The target was an adenylyl-sulfate kinase from Gemmatimonadota.

Target sequence: MPQPELIADDRITQAHGFTLWFTGLSGSGKSTLAAAVSAELRGRGVPVEVLDGDEVRQNLSKGLGFSREDRDTNIRRIGYVAKLLTRNGVAVISAAISPYRAIRDEVREDIGAFMEVYVKASLDECIRRDTKGLYRRALAGEIPQFTGVSDPYEEPVSPELVIDTEREQVAESAARVIDRLLELGHLRSPGDA

Starting minibinder sequence: QDEEDDERDVFRFIAKLLLRYIPKMPKEDRRKFLKDAREFFRDHGFEDMFEEVFEEFLEADDQ

A model of the two together, with the target as the first chain:
Amino acid sequence: MPQPELIADDRITQAHGFTLWFTGLSGSGKSTLAAAVSAELRGRGVPVEVLDGDEVRQNLSKGLGFSREDRDTNIRRIGYVAKLLTRNGVAVISAAISPYRAIRDEVREDIGAFMEVYVKASLDECIRRDTKGLYRRALAGEIPQFTGVSDPYEEPVSPELVIDTEREQVAESAARVIDRLLELGHLRSPGDA
Amino acid sequence: QDEEDDERDVFRFIAKLLLRYIPKMPKEDRRKFLKDAREFFRDHGFEDMFEEVFEEFLEADDQ
């Protein structure tokens, strides 16, 4: 029987979508991991939407400051979009810091098909990386209520996966994310063995 | 600008983002997506915006 290997990974999962929610400090590697996982999912034929990028963040945060209430509102807005797309068969990836546990748990419950990944790196390492120059400015007092410096980050209690970016390479971490999605039933491989 | 204007601008951006997604979607899946999106906008008080923004797809779906 002929094998259609040249299209084996582009089948779309027919049963359901899911939300893959990365959380962690600025500079922990969330966006890099999100991009790698997105590429892998797209290579498997999964419809993917990444809610990460300056345009999305700026527009969804319109009218919001840095209070806990405003940060919760921002996460809830991301959750609205993620829920709608998830219900409609899309793999949604969010890479917002999302520092507060209660709102992450609220959107998890609201969305349902949800996998939380704690993208872990120590504050000291994030400061050393300082990939956007933001920690330098926050430590100088130029940015108020900066997560990890002048505002808290609340670690997830029961994330489906912890990725330690100080100890793992991005390719390894992306593979672990994909494996966990398969284990939880959010992602399905074609039935060949 | 007051809080209601900001919320309207946020929902206009959400609509714009969803419009970018719909053309990538198989045609048979669009009906369910549009139904779910209408309910979402209605639940937040913006059903008229939904009807205005998605008009082209609603007319095509009536066929």
């Amino acid at each position: 029987m002929p094998q259609p290997e040249l299209i084996a990974d582009d089948r779309i999962t027919q049963a359901h979508g899911f939300t893959l929610w990365f959380t962690g400090l600025s500079g922990s590697g969330k966006s890099t991991l999100a991009a790698a996982v997105s590429a892998e999912l797209r290579g498997r034929g999964v419809p993917v939407e990444v809610l990460d990028g300056d345009e999305v963040r700026q527009n969804l945060s319109k009218g919001l400051g840095f209070s806990r209430e405003d940060r919760d509102t921002n996460i809830r807005r991301i959750g609205y979009v993620a829920k709608l797309l998830t219900r409609n068969g899309v793999a949604v990836i969010s890479a917002a810091i999302s520092p507060y546990r209660a709102i992450r748990d609220e959107v998890r419950e609201d969305i349902g098909a949800f996998m939380e990944v704690y993208v872990k790196a120590s504050l000291d390492e994030c400061i050393r990386r300082d990939t956007k120059g933001l920690y330098r400015r926050a430590l100088a007092g130029e940015i108020p209520q900066f997560t990890g410096v002048s505002d808290p980050y609340e670690e997830p209690v029961s994330p489906e996966l912890v990725i330690d970016t100080e100890r793992e390479q991005v390719a390894e971490s992306a593979a672990r994310v994909i494996d966990r999605l398969l284990e939880l039933g959010h992602l399905r491989s074609p039935g060949d063995a | 600008q007051d809080e209601e204007d900001d919320e309207r601008d946020v929902f206009r951006f959400i609509a714009k983002l969803l419009l970018r997604y719909i053309p990538k979607m198989p045609k048979e899946d669009r009906r369910k997506f549009l139904k779910d999106a209408r309910e979402f906008f209605r639940d937040h008080g913006f059903e008229d915006m939904f009807e205005e923004v998605f008009e082209e797809f609603l007319e095509a779906d009536d066929q």

All structures and binding effects described here were inferred by computation, not observed in experiments.

The first step put arginine in place of Ile14, in the binder's first helix, and was strongly disfavored by the calculation. Isoleucine had rested against target Leu60 and Val81, whereas the variant could not be placed reliably on the target. This hydrophobic patch probably could not accommodate a long, charged side chain. The starting design remained the running best.

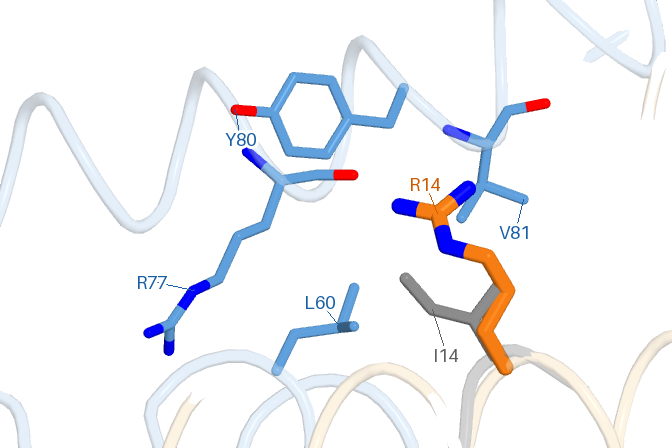
Arginine (orange) in place of Ile14 (gray), with the variant overlaid on the earlier pose and target Leu60, Arg77, Tyr80 and Val81 in blue. Only one of the repeated predictions is pictured each time, with dashes for its possible hydrogen bonds; only those that persist from model to model count as bonds in the text.

With tyrosine in place of Phe33, in the second helix, computed binding went up. Phenylalanine had touched target Leu84, Leu85 and Asn88, with a backbone hydrogen bond to Asn88; tyrosine retained the packing against Leu85 and Asn88. An aromatic ring with a polar tip may suit this mixed surface, although no new contact explained the gain. The variant became the running best.

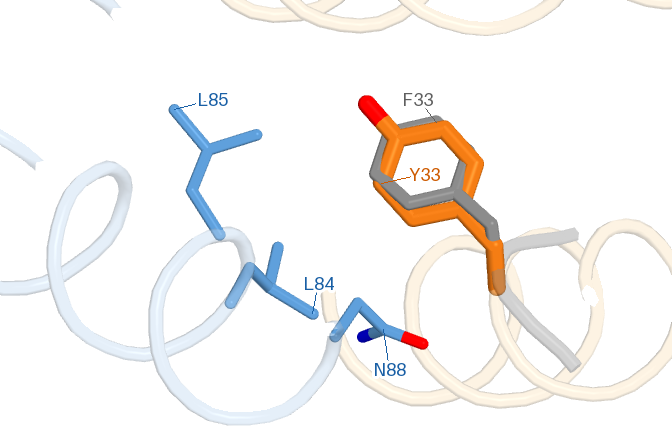
Tyrosine in place of Phe33, with target Leu84, Leu85 and Asn88.

Next came proline in place of Asp6 and leucine in place of Ile14, both in the first helix, and the modelled interface deteriorated sharply. Aspartate had lain against target Lys62 and Gly63, while proline only grazed target Arg77. Leucine kept target Val81 but exchanged Leu60 for Leu84. The pose shifted, and binder Lys32 lost its hydrogen bonds to the target. Proline may have disturbed the helix, but the two effects could not be separated.

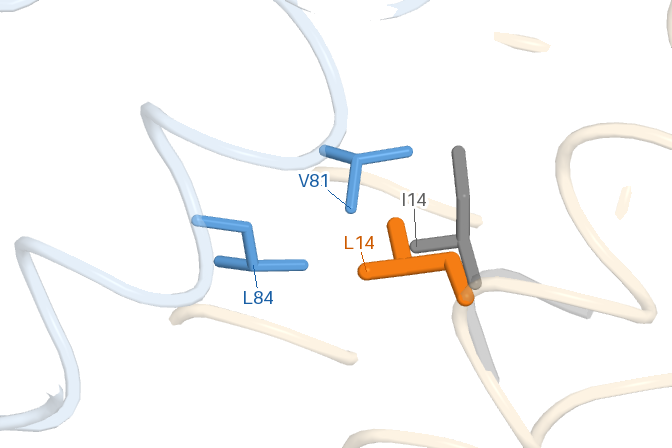
Leucine in place of Ile14, with target Val81 and Leu84 and the old binder overlaid on the new pose.

Methionine in place of Leu18, in the first helix, made the modelled interaction weaker. Leucine had contacted target Leu84 and Leu85, but methionine reached only Leu84. The branched side chain seemed to fill this hydrophobic site better than a slender, flexible one.

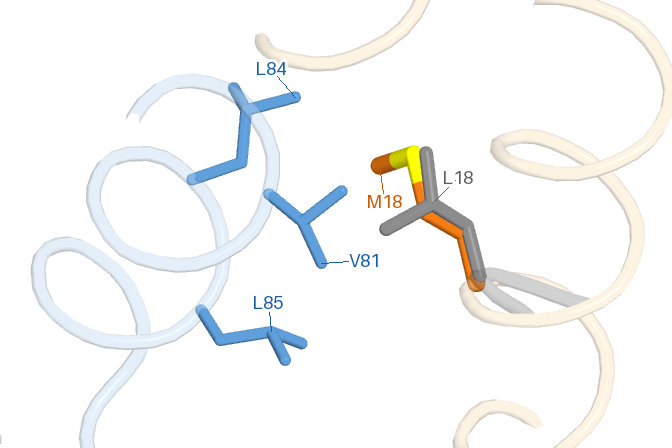
Methionine in place of Leu18, with target Val81, Leu84 and Leu85.

Aspartate in place of Glu7, together with threonine in place of Arg20, sent computed binding far down. Along the first helix, Asp7 formed a salt bridge with target Arg77, which glutamate had only brushed, while Thr20 gave up arginine's salt bridge to target Glu49. Binder Tyr33 also lost target Leu85. The losses may have outweighed the new charge pair, though neither substitution was tested alone.

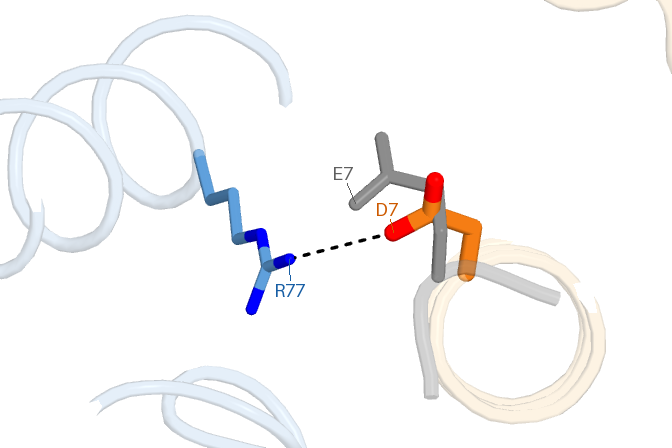
Aspartate in place of Glu7, with target Arg77.

Glycine in place of Asp36, in the second helix, was predicted to be severely damaging. Aspartate had made a salt bridge with target Arg87 and a hydrogen bond with Asn88; glycine held no lasting contact. Binder Lys32 lost its hydrogen bonds to those same residues, and binder His44 came away from target Tyr80. The carboxylate probably anchored this helix, which glycine may also have loosened.

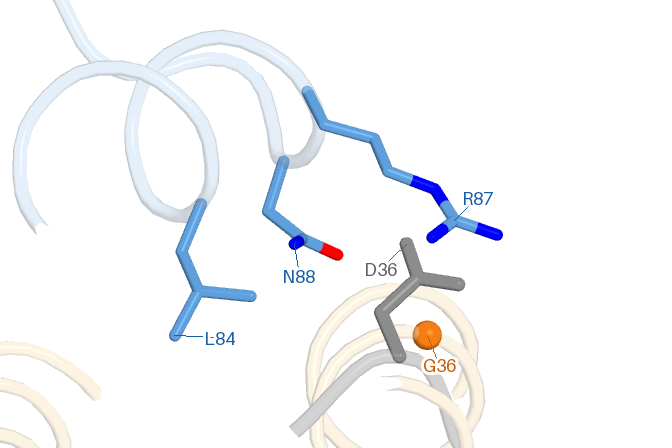
Glycine in place of Asp36, with target Leu84, Arg87 and Asn88.

The calculation strongly disfavored asparagine in place of Asp9, in the first helix. Aspartate had packed against target Lys62 and formed a salt bridge with it, whereas asparagine scarcely reached it, and contacts elsewhere rearranged. Since the two side chains are similar in size, the negative charge was probably what mattered.

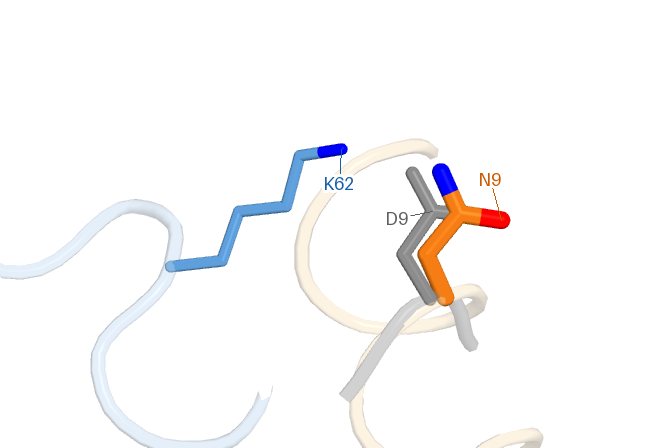
Asparagine in place of Asp9, with target Lys62.

With isoleucine in place of Glu7, computed binding went down. Both residues made only glancing contact with target Arg77, so the contacts offered no clear explanation. A loss of longer-range attraction to the arginine was one possibility.

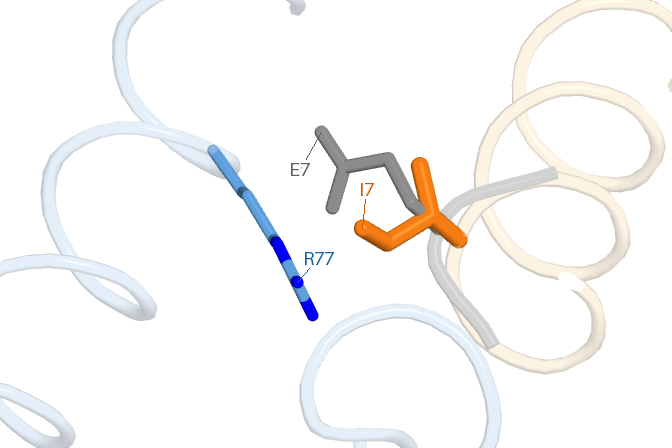
Isoleucine in place of Glu7, with target Arg77.

The next step put threonine in place of Lys32, in the second helix, and the modelled interface deteriorated. Despite lying near the positive charge of target Arg87, lysine had hydrogen-bonded to that residue's backbone and to target Asn88. Threonine merely skimmed Asn88 and was probably too short to make those bonds.

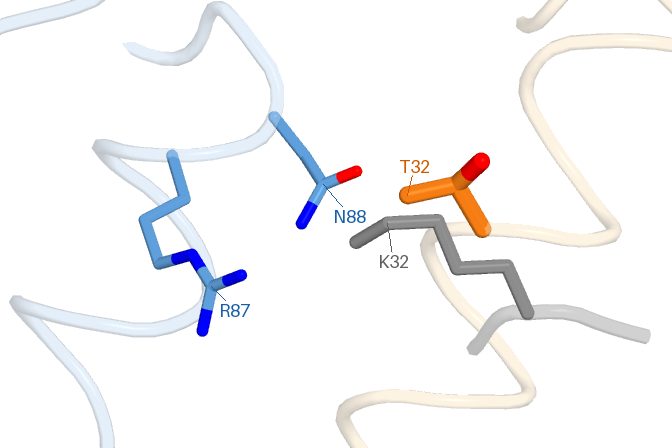
Threonine in place of Lys32, with target Arg87 and Asn88.

Tyrosine in place of Phe13, in the first helix, was predicted to be advantageous. Phenylalanine had touched target Glu55, Val56, Asn59 and Leu60, and tyrosine kept Asn59 and Leu60. Elsewhere, binder Val10, Leu17 and Lys24 gained contacts with target Leu60, Glu49 and Asp10, respectively, so the benefit may have come from how the whole helix settled. The substitution joined Tyr33 in the running best.

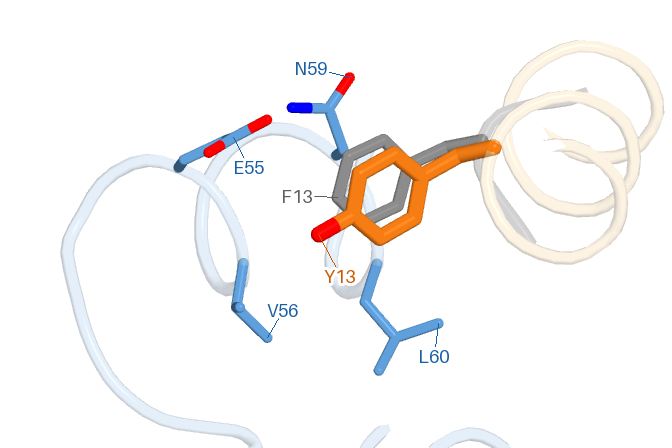
Tyrosine in place of Phe13, with target Glu55, Val56, Asn59 and Leu60.

With tryptophan in place of Tyr21 and aspartate in place of Pro26, the modelled interaction got stronger. In the first helix, tryptophan preserved tyrosine's packing against target Glu49, Leu85 and Val90 and its hydrogen bond to Glu49. It lost a hydrogen bond to the backbone of target Val48 but added packing against Pro47 and Val48. In the binder's loop, proline had grazed target Ile12, and aspartate made no stable contact. The broader ring was a plausible cause, though its effect was not isolated. Both substitutions were carried forward.

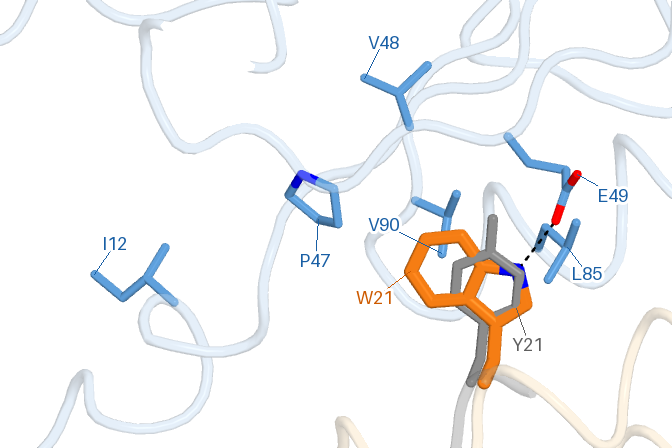
Tryptophan in place of Tyr21, with target Ile12, Pro47, Val48, Glu49, Leu85 and Val90.

Glycine in place of Asp29 and phenylalanine in place of Tyr33, both in the second helix, left computed binding about the same. Position 29 brushed target Asn88 before and after, while phenylalanine kept target Leu85 and Asn88 but lost Leu84. The tyrosine hydroxyl appeared dispensable, at least alongside Gly29. Neither substitution was kept.

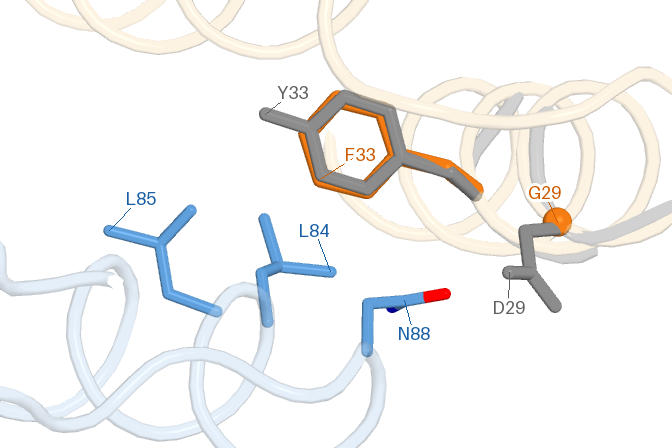
Phenylalanine in place of Tyr33 and glycine in place of Asp29, with target Leu84, Leu85 and Asn88 and the old binder overlaid on the new pose.

Serine in place of Asp6, combined with valine in place of Tyr13, made the modelled interaction much weaker. Serine hardly reached target Lys62 and Gly63, where aspartate had packed. In the running best, tyrosine covered target Val56, Asn59 and Leu60, but valine met only Asn59. Losing the ring probably left hydrophobic surface uncovered, although either substitution could have contributed.

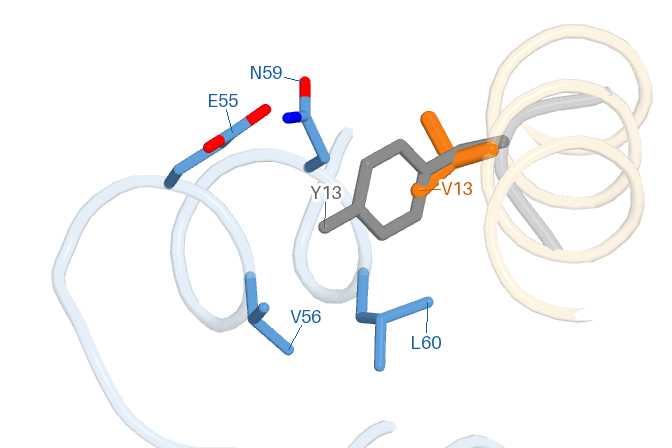
Valine in place of Tyr13, with target Glu55, Val56, Asn59 and Leu60.

Glutamate in place of Asp48, in the binder's third helix, was predicted to be tolerated, with little change. The charge was conserved and neither residue had a persistent target contact. The running best stayed as it was.

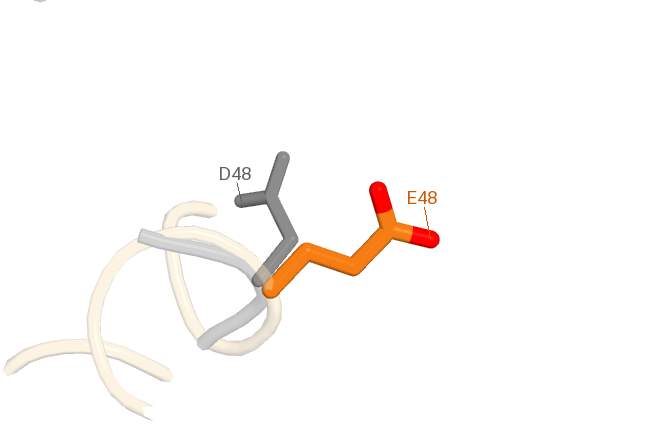
Glutamate in place of Asp48, with no target residue close enough to draw.

With isoleucine in place of Leu17, in the first helix, computed binding held about level. Both isomers lay against target Glu49, suggesting that their different branching mattered little here. Leucine was retained.

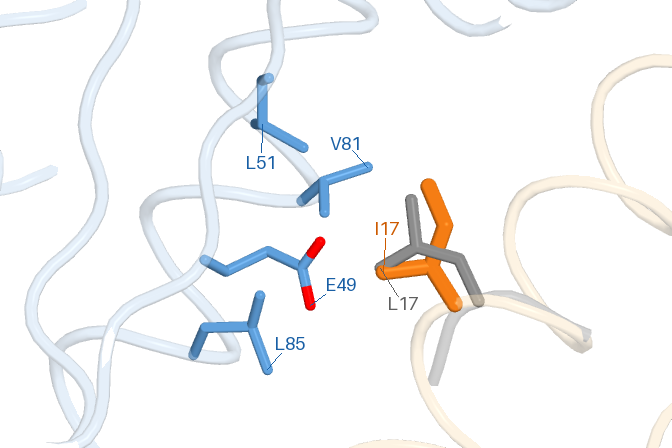
Isoleucine in place of Leu17, with target Glu49, Leu51, Val81 and Leu85.

Arginine in place of Tyr33 was heavily disfavored by the calculation. It kept target Asn88 but lost Leu84 and Leu85, and lay against the like-charged Arg87. Despite gains elsewhere, binder Leu18, Trp21 and Lys32 also lost contacts. Poorer hydrophobic packing, compounded by repulsion, was the likely cause.

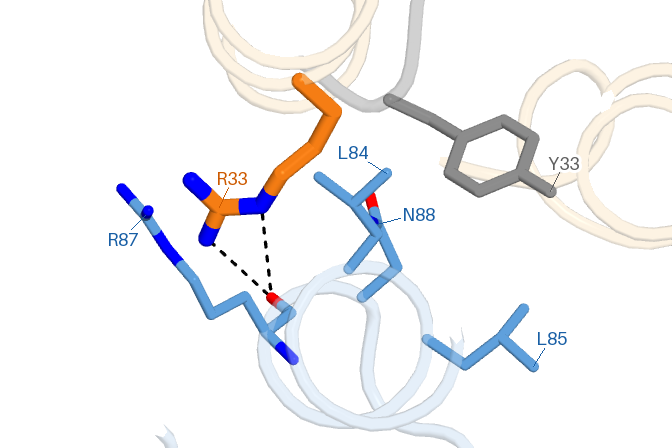
Arginine in place of Tyr33, with target Leu84, Leu85, Arg87 and Asn88.

Leucine in place of Glu47, in the binder's third helix, left the modelled interaction essentially unchanged. Neither side chain engaged the target steadily, which probably explained why removing the charge mattered so little. The substitution was not carried forward.

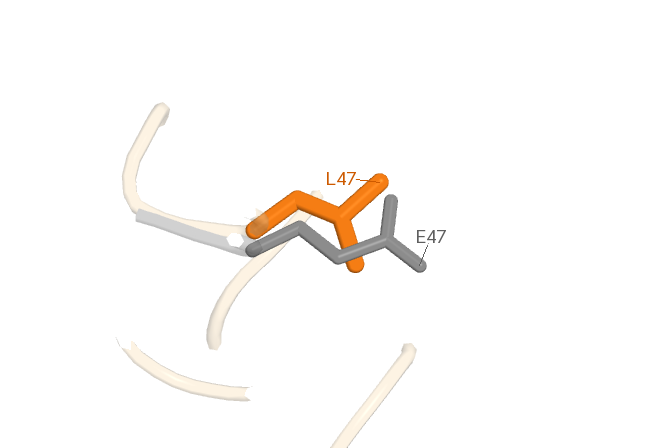
Leucine in place of Glu47, with no target residue close enough to draw.

With glutamate in place of Tyr33, the modelled interface deteriorated greatly. Glutamate still touched target Leu84 and Asn88, and added a salt bridge to Arg87 and a hydrogen bond to Asn88. However, both it and binder Leu18 lost target Leu85, amid other rearrangements. Since either charge fared badly, position 33 seemed to need an uncharged ring against Leu85 more than a charge pair.

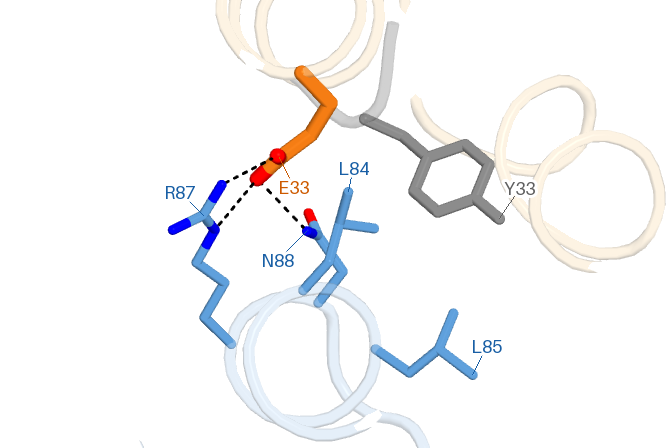
Glutamate in place of Tyr33, with target Leu84, Leu85, Arg87 and Asn88.

The best design overall carried tyrosine in place of Phe13, tryptophan in place of Tyr21, aspartate in place of Pro26 and tyrosine in place of Phe33. It was strongly favored over the start by the calculation, and its interface was predicted with confidence.

Final sequence: QDEEDDERDVFRYIAKLLLRWIPKMDKEDRRKYLKDAREFFRDHGFEDMFEEVFEEFLEADDQ

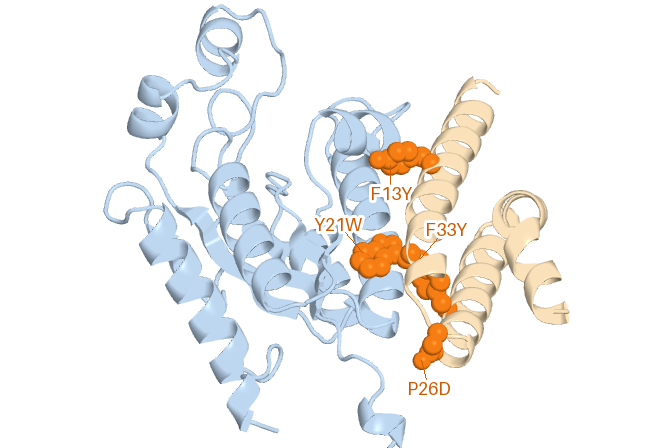
The whole final complex, with the target in pale blue, the binder in pale orange and the side chains that differ from the start as orange spheres.

Against this target, the predictions favored two binder helices presenting a hydrophobic center flanked by charged anchors. On the first helix, they favored tyrosine at 13 over target Val56, Asn59 and Leu60, isoleucine at 14 against target Leu60 and Val81, and leucine at 18 against target Leu84 and Leu85. A large aromatic at 21 covered target Pro47 to Glu49, Leu85 and Val90, though tryptophan was tested only alongside binder Asp26. On the second helix, position 33 was best served by tyrosine, or possibly phenylalanine, beside target Leu85 and Asn88.

The favored anchors were aspartate at 9 for target Lys62, and lysine at 32 with aspartate at 36 for target Arg87 and Asn88. The predictions also supported keeping binder Glu7 and, from paired substitutions only, Asp6 and Arg20. The substitutions tried at binder positions 17, 47 and 48 made little difference. The calculation argued against arginine at 14, either charge at 33, methionine at 18, and shortening or neutralizing the anchors.